# Shaping a Minibinder Against an Acyl-CoA Thioesterase

A tyrosine on a helix of our target, an acyl-CoA thioesterase from Pseudomonadota, lies within reach of both a strand and a helix of a 64-residue minibinder. What does the surface around it ask of a partner? Every structure here comes from a model, and every effect on binding is computed from those structures rather than measured.

Target sequence: MAFSVNQKVLFRHCDPAGIVFYPRYYEMMNDCVEEFFDKTLGFPFNELHEVGGVPTAKIETKFCAPSRQGDLLEIVLRCLRLGNSSLSIRITARCGEELRFQSDSTLVFTDRSGRPQSWHAKVAQLLAKCVKEDC

Starting binder: NDYWTIRIEFHPAYDDDDDDDDDNFFKYAIITIEFHDGDKIKKKKYIVPVSGNDDLLFLLFFIR

Modelled complex:
């Protein structure tokens, strides 16, 4: 089953008209990725950052419809593809059945010098399971 | 359907002999924005430098 979190659209997410200002969606996506690493992979960012990082190498986001203060978003993360040092994911946000955004990205696991490094064996096994289940 | 997209690709330096002291592996980003109004598409493209302290949100605030 794909990883999911819920996010209520709060006052701080919105412009004066009560519509989500799009950079706030990226903050929600970052929080979703961090929670996925913590809860699914057992690899919280505070531990990950001791050995490197997981920067985004590329991201493409389609903004399909506006969200308003008070909306409850279901944010779903699917693993699409696993590389030796990379992970491709899709994050979608829906309010009810309506798609608000879809974002495809590739994360790279890097060492403390910023160079790609291989996923730890246990993490790679969990990620391979996620790709098999999400595809 | 009307929608819009943002695509960001981060790139390292092309010159292997560029041995600067900066720990940042990525040196620049290519940002492509598309606006879809029915069958009409407008595109904007930006090439921006990236420092070791830049994050995704910082770059998005420079897109207009």
């Amino acid at each position: 089953m794909a990883f999911s979190v819920n996010q209520k659209v709060l006052f701080r997410h919105c412009d004066p008209a009560g519509i989500v200002f799009y950079p706030r969606y990226y903050e929600m996506m970052n929080d979703c990725v961090e929670e996925f690493f913590d809860k699914t992979l057992g690899f919280p960012f505070n531990e990950l950052h001791e050995v490197g990082g997981v920067p985004t190498a590329k991201i493409e986001t389609k903004f399909c419809a506006p969200s308003r203060q008070g909306d409850l978003l279901e944010i779903v993360l699917r693993c699409l593809r696993l590389g030796n040092s990379s992970l491709s994911i899709r994050i979608t946000a829906r309010c009810g059945e309506e798609l608000r955004f879809q974002s495809d990205s590739t994360l790279v696991f890097t060492d403390r010098s910023g160079r790609p490094q291989s996923w730890h064996a246990k993490v790679a096994q969990l990620l391979a399971k996620c790709v098999k289940e999400d595809c | 359907n009307d929608y819009w997209t943002i695509r960001i690709e981060f790139h390292p330096a092309y010159d292997d002999d560029d041995d600067d002291d900066d720990d940042n592996f990525f040196k620049y980003a290519i940002i492509t924005i598309e606006f879809h109004d029915g069958d009409k598409i407008k595109k904007k493209k930006y090439i921006v430098p990236v420092s070791g302290n830049d994050d995704l949100l910082f770059l998005l605030f420079f897109i207009r």

The binder's first strand pairs with a target strand, making backbone hydrogen bonds from Trp4, Ile6, Ile8 and Phe10 to target Phe63, Thr61, Ile59 and Ala57, respectively. The binder's helix lays Leu56, Leu57, Leu60 and Phe61 across the patch around our tyrosine, target Tyr22, and its neighbor Tyr26. All replacements are in the binder, and each variant is compared with the best design so far, the parent sequence.

## 1. Positions 4 and 8

Do glutamine in place of Trp4 and leucine in place of Ile8 make a better predicted binder?

Result: No, a far worse one. Both strand positions keep their backbone hydrogen bonds, and Leu8 still meets target Ile59. Gln4, however, lacks tryptophan's packing against target Tyr22 and Phe63, and the binder's helix loses contacts too. A polar side chain may suit that aromatic pair poorly, though leucine could share the blame.

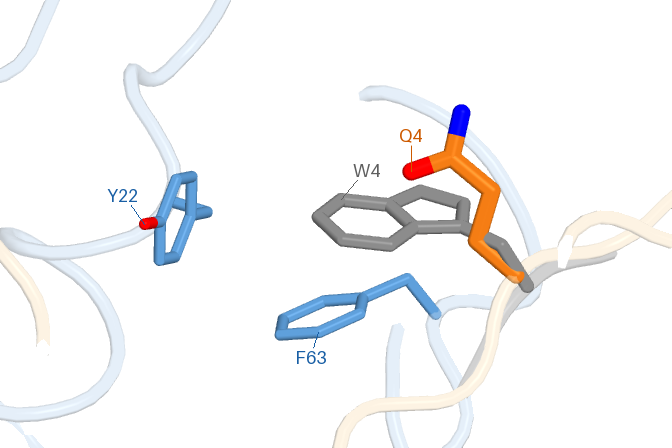
Glutamine in place of Trp4 beside target Tyr22 and Phe63, with the old side chain gray, the new one orange and target residues blue. Each close-up shows one of several predicted models, with close polar atoms joined by dashes; the text goes by what most predictions agree on, which may be fewer bonds.

## 2. Positions 56 and 57

Would proline in place of Leu56 and phenylalanine in place of Leu57 be expected to mature affinity?

Result: No, predicted affinity stays flat, and the parent sequence stands. The two helix leucines cover target Pro23, Tyr26, Glu27 and Ile59, whereas neither newcomer holds a lasting contact. The contacts do not explain why this costs so little.

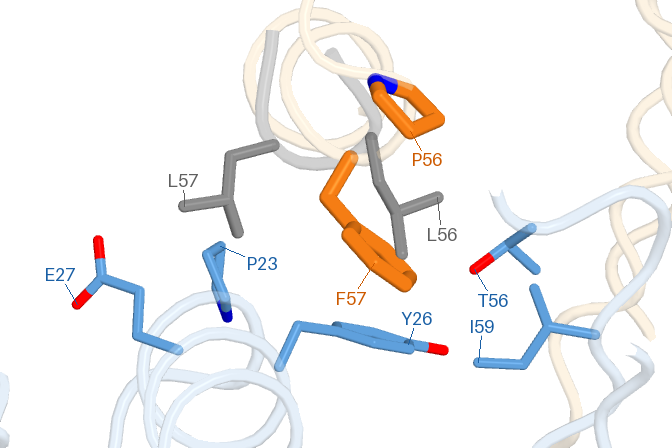
Proline in place of Leu56 and phenylalanine in place of Leu57, with target Pro23, Tyr26, Glu27 and Ile59.

## 3. Position 23

With asparagine in place of Asp23, is the predicted binder stronger or weaker than the parent sequence?

Result: Neither; it is about equivalent, and Asp23 stays. Aspartate in this loop only grazes target Ser113, and asparagine grazes target Arg112 and Ser113. So loose an association probably makes little use of the charge.

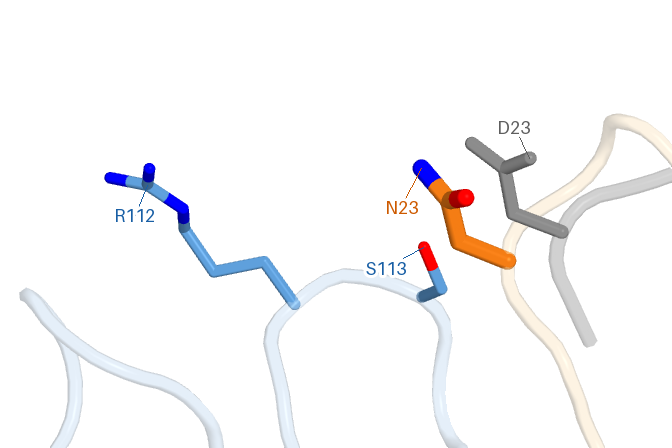
Asparagine in place of Asp23, with target Arg112 and Ser113.

## 4. Position 21

True or false: with tyrosine in place of Asp21, predicted binding is less tight.

Result: False; it is predicted to be tighter, and this variant becomes the parent sequence. Aspartate has no steady partner, but tyrosine rests against target Pro116, and aromatic rings pair well with proline. Binder Tyr14 also settles onto target Ser86, Val108 and Pro116, while binder Phe25 and Phe26 each lose a contact. The gain may come from the loop organizing around the proline.

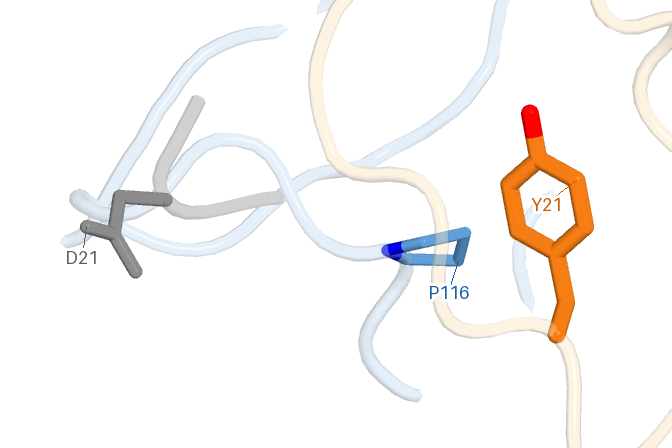
Tyrosine in place of Asp21 near target Pro116, with the old binder laid onto the new pose.

## 5. Position 7

Where does glutamine in place of Arg7 land relative to the parent sequence?

Result: On par in the predictions, so Arg7 stays. Both strand side chains lie against target Glu60, but only arginine forms a salt bridge with it. That bridge seems to add little, as is common where water competes for the charges.

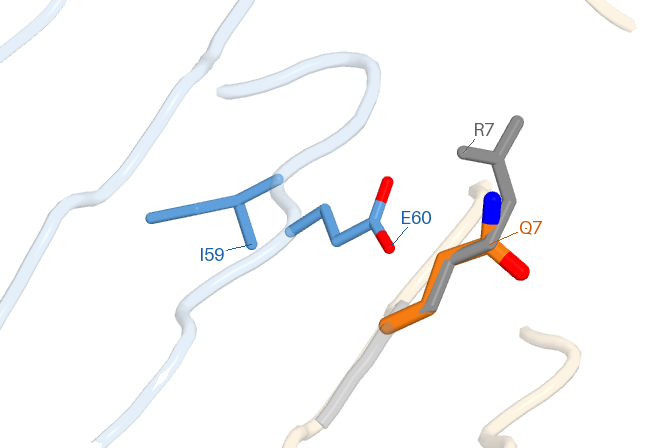
Glutamine in place of Arg7, with target Ile59 and Glu60.

## 6. Positions 8 and 57

Do tryptophan in place of Ile8 and aspartate in place of Leu57 make a better predicted binder?

Result: No, a worse one. Trp8 keeps its backbone bond and packing with target Ile59, but Asp57 gives up leucine's contact with target Glu27. The pose shifts, and binder Leu60 leaves target Tyr22, Pro23 and Tyr26. Crowding by tryptophan and repulsion between the acids are both plausible causes.

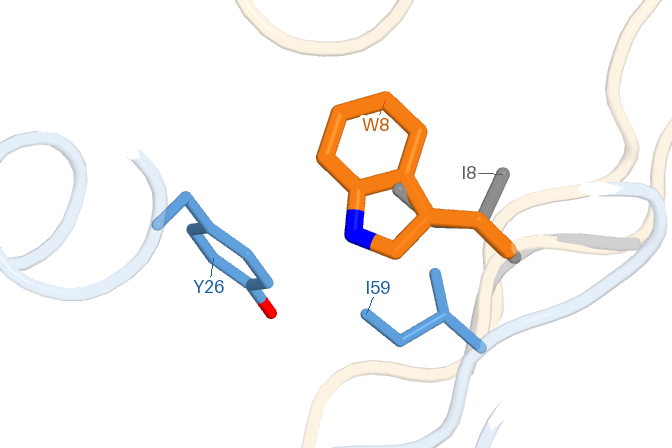
Tryptophan in place of Ile8, with target Tyr26 and Ile59.

## 7. Positions 4 and 21

Would alanine in place of Trp4 and phenylalanine in place of Tyr21 be expected to mature affinity?

Result: No, they erode predicted affinity. Ala4 keeps the backbone bond, but its methyl group cannot reproduce tryptophan's packing with target Tyr22 and Phe63. In the loop, Phe21 only brushes target Arg115 and Pro116. This variant alone cannot tell us which loss matters.

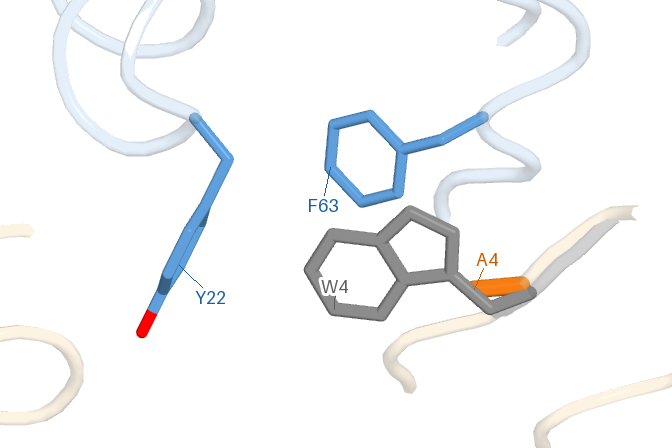
Alanine in place of Trp4, with target Tyr22 and Phe63.

## 8. Position 21

With only phenylalanine in place of Tyr21, is the predicted binder stronger or weaker?

Result: Neither; it is about equivalent, and Tyr21 stays. Either ring sits against target Pro116, so the hydroxyl appears dispensable. That points to alanine at position 4 as the likely trouble in variant 7.

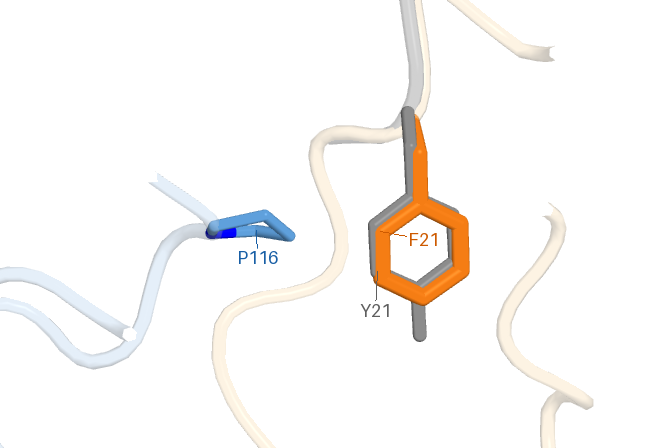
Phenylalanine in place of Tyr21, with target Pro116.

## 9. Positions 10 and 23

True or false: histidine in place of Phe10, with glutamate in place of Asp23, loosens predicted binding.

Result: True, and by a large margin. His10 keeps the strand's contacts with target Ala57 and adds a hydrogen bond to the backbone of target Thr56. Glu23 loses a faint contact with target Arg115, and binder Leu60 leaves target Pro23, although other contacts form. Position 10 may prefer a nonpolar ring, but the contacts do not explain so large a drop.

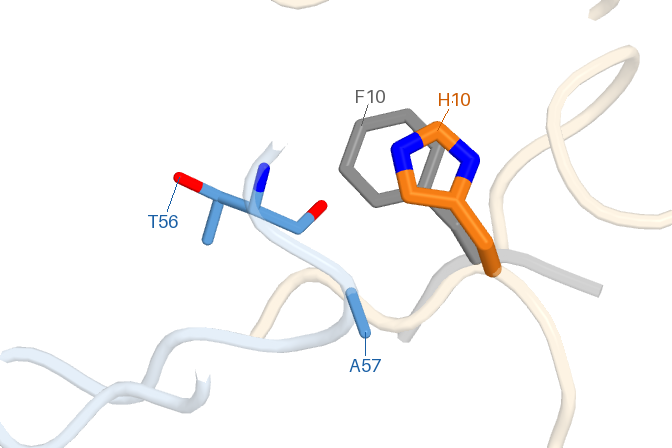
Histidine in place of Phe10, with target Thr56 and Ala57.

## 10. Positions 4 and 64

Where does a variant with methionine in place of Trp4 and asparagine in place of Arg64 land?

Result: Above the parent sequence in the predictions, and both replacements carry forward. Flexible, nonpolar methionine preserves the packing with target Tyr22 and Phe63 that glutamine and alanine lose. At the binder's tip, where arginine has no stable contact, Asn64 meets target Phe21 and Tyr22 and hydrogen-bonds to the latter. Binder Phe61 also reaches target Arg24. We cannot divide the credit between the two replacements.

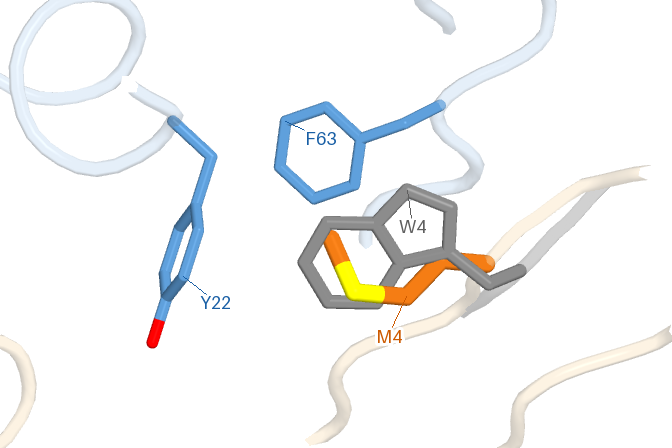
Methionine in place of Trp4, with target Tyr22 and Phe63.

## 11. Positions 10 and 23

Do tyrosine in place of Phe10 and serine in place of Asp23 make a better predicted binder?

Result: No, a worse one. Tyr10 holds target Ala57 but no longer packs against Thr56. In the current parent sequence, Asp23 touches target Ser113 and forms a salt bridge with target Arg115. Serine loses both, and binder Asn24 loses its backbone bond to target Ser113. Either the added hydroxyl at position 10 or the loosened loop could be responsible.

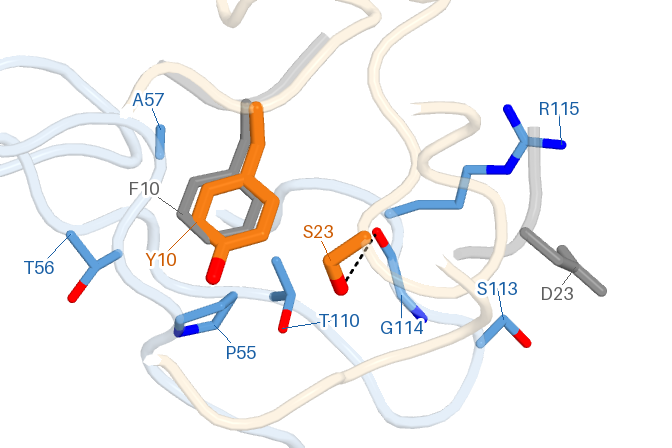
Tyrosine in place of Phe10 and serine in place of Asp23, with target residues including Thr56, Ala57, Ser113 and Arg115.

## 12. Positions 8 and 24

Would valine in place of Ile8 and serine in place of Asn24 be expected to mature affinity?

Result: No, predicted affinity erodes. Val8 retains isoleucine's contacts with target Ile59. Ser24 trades a backbone bond with target Ser113 for contact with Gly114, while binder Asp23 loses its salt bridge, Phe25 leaves target Pro116 and Met4 leaves target Tyr22. The disturbed loop is a reasonable suspect, though neither replacement is isolated.

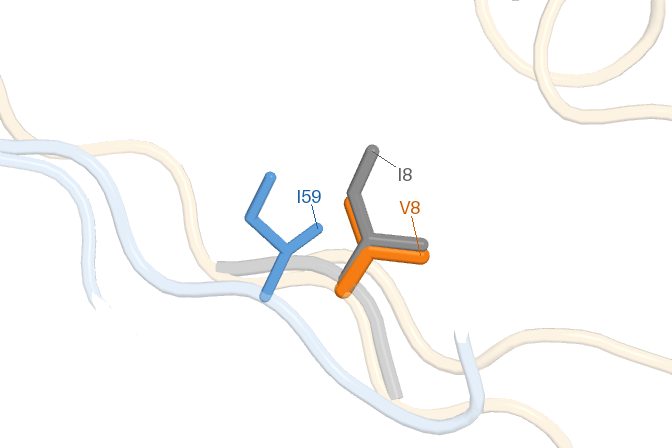
Valine in place of Ile8, with target Ile59.

## 13. Position 25

With tryptophan in place of Phe25, is the predicted binder stronger or weaker?

Result: Weaker. The larger ring in this loop keeps target Pro116, adds target Ala57 and Val108, and hydrogen-bonds to the backbone of target Gly114. These gains do not explain the outcome, and they remind us that more contacts need not mean a better fit.

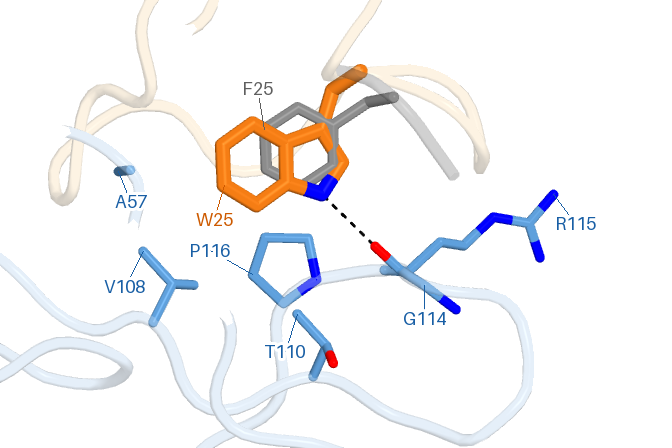
Tryptophan in place of Phe25, with target residues including Ala57, Val108, Gly114 and Pro116.

## 14. Position 56

True or false: with valine in place of Leu56, predicted binding is less tight.

Result: True. Leucine here only skims target Thr56 and Ile59, while valine packs against target Tyr26 and Thr56. Yet binder Asn53 loses its packing with target Pro55, as does Asn64 with target Tyr22. Valine may reseat the helix unfavorably. Its modest helix preference is an unconvincing explanation alone, since variant 2 tolerates proline here.

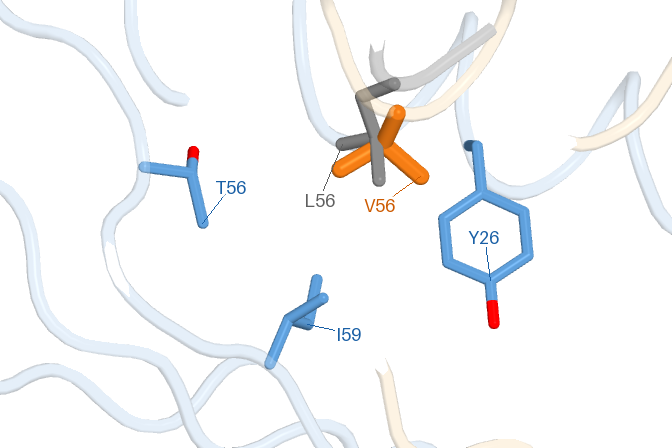
Valine in place of Leu56, with target Tyr26, Thr56 and Ile59.

## 15. Positions 6 and 8

Where does a variant with valine in place of both Ile6 and Ile8 land?

Result: Above the parent sequence in the predictions, and both valines carry forward. Val6 still meets target Tyr22 and Phe63, Val8 still meets target Ile59, and the backbone bonds hold. Binder Leu56 now packs against that Ile59 too. Valine suits a strand, and the smaller pair may let the helix sit closer. Since Val8 also appears in the unsuccessful variant 12, we cannot call it beneficial by itself.

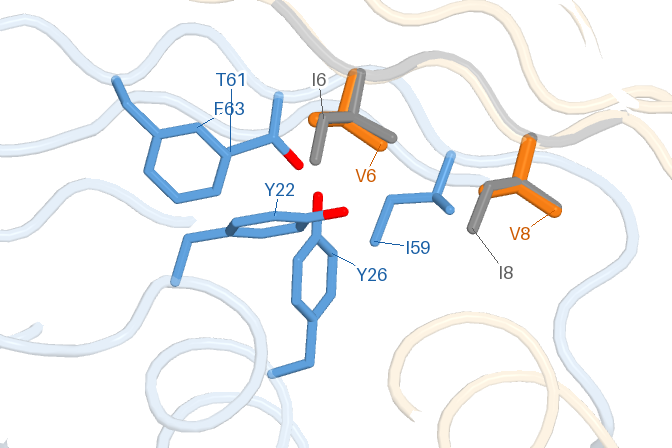
Valine in place of Ile6 and Ile8, with target Tyr22, Tyr26, Ile59, Thr61 and Phe63.

## 16. Position 22

Does serine in place of Asp22 make a better predicted binder?

Result: No, a worse one. Aspartate lightly touches target Gly114 and Arg115, serine only the arginine, and binder Phe25 slips off target Pro116. The acid may help position the loop beside the positive arginine even without a salt bridge.

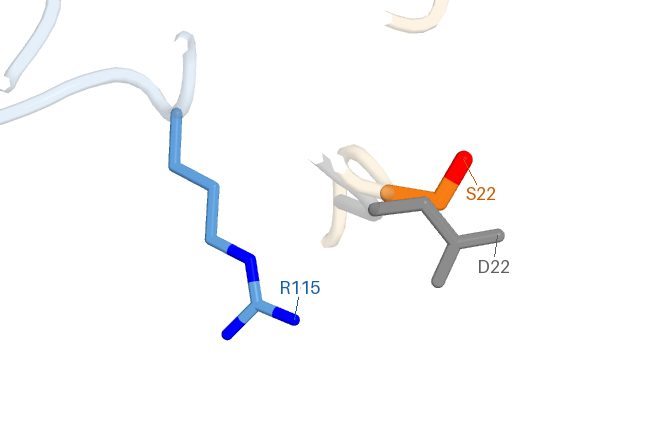
Serine in place of Asp22, with target Arg115.

## 17. Positions 54 and 60

Would glutamate in place of Asp54 and tryptophan in place of Leu60 be expected to mature affinity?

Result: No, they sharply erode predicted affinity. Leu60 in the helix covers target Pro23 and Tyr26, whereas Trp60 finds no steady partner. Glu54 loses a slight loop contact with target Pro55. Binder Phe61 and Phe62 move onto target Tyr26, and Met4 and Val6 both leave target Tyr22. Tryptophan may be too bulky for this seat, although its effect is not isolated.

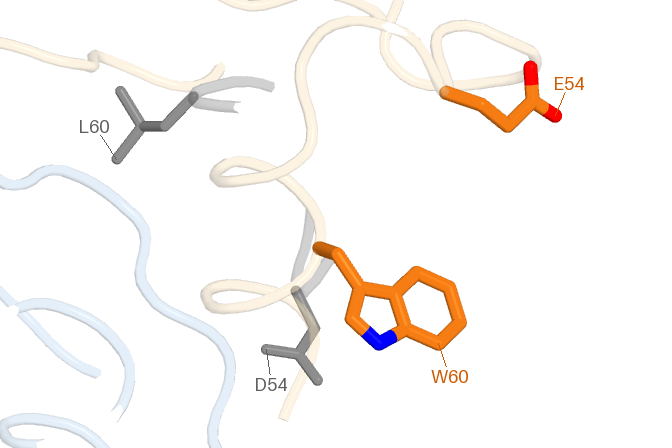
Tryptophan in place of Leu60 and glutamate in place of Asp54, with the old binder laid onto the new pose and no target residue close enough to draw.

## 18. Positions 9 and 24

With serine in place of both Glu9 and Asn24, is the predicted binder stronger or weaker?

Result: Weaker. Strand position 9 only grazes target Ala57 and Lys58 either way. Ser24 still hydrogen-bonds to target Ser113, but no longer backbone to backbone. Binder Tyr14 leaves target Ser86, and Asp23 loses its bridge to target Arg115. The echo of variant 12 casts suspicion on Ser24 without proving it responsible.

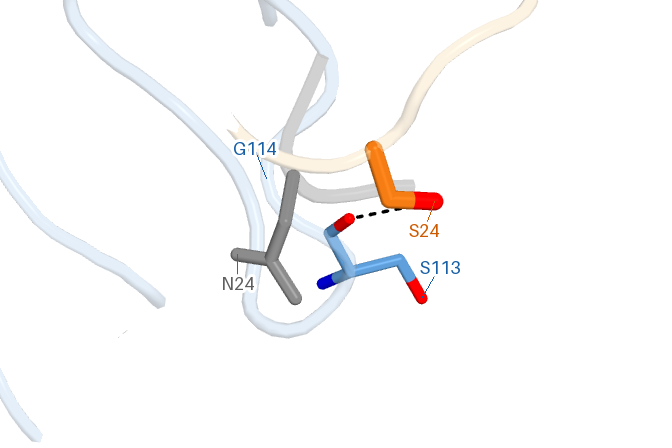
Serine in place of Asn24, with target Ser113 and Gly114.

## What this target wants

The best design is variant 15, predicted to be far better than the start. It carries Met4, Val6, Val8, Tyr21 and Asn64.

Final binder: NDYMTVRVEFHPAYDDDDDDYDDNFFKYAIITIEFHDGDKIKKKKYIVPVSGNDDLLFLLFFIN

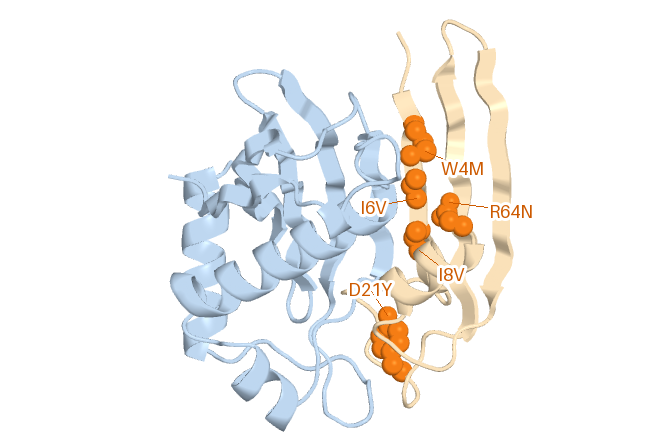
The whole final complex, with the target pale blue, the binder pale orange and side chains that differ from the start as orange spheres.

The predictions favor a binder strand paired with target Ala57 through Phe63 and carrying nonpolar side chains of suitable size. That means one long enough to reach target Tyr22 and Phe63 at position 4, valines together at 6 and 8, and phenylalanine at 10. The salt bridge from binder Arg7 appears optional.

In the binder's loop, they favor an aromatic ring at 21 against target Pro116, with Asp22, Asp23 and Asn24 retained beside target Ser113 through Arg115. In and beyond the helix, they favor leucine over valine at 56, leucine at 60 against target Pro23 and Tyr26 and, in company with Met4, an asparagine at 64 that hydrogen-bonds to target Tyr22.

They argue against a tiny or polar side chain at binder position 4, a more polar ring at 10, serine at 22 or 24, and tryptophan at 8, 25 or 60. Of these cautions, only those at 22 and 25 rest on single replacements, so we hold the others more loosely.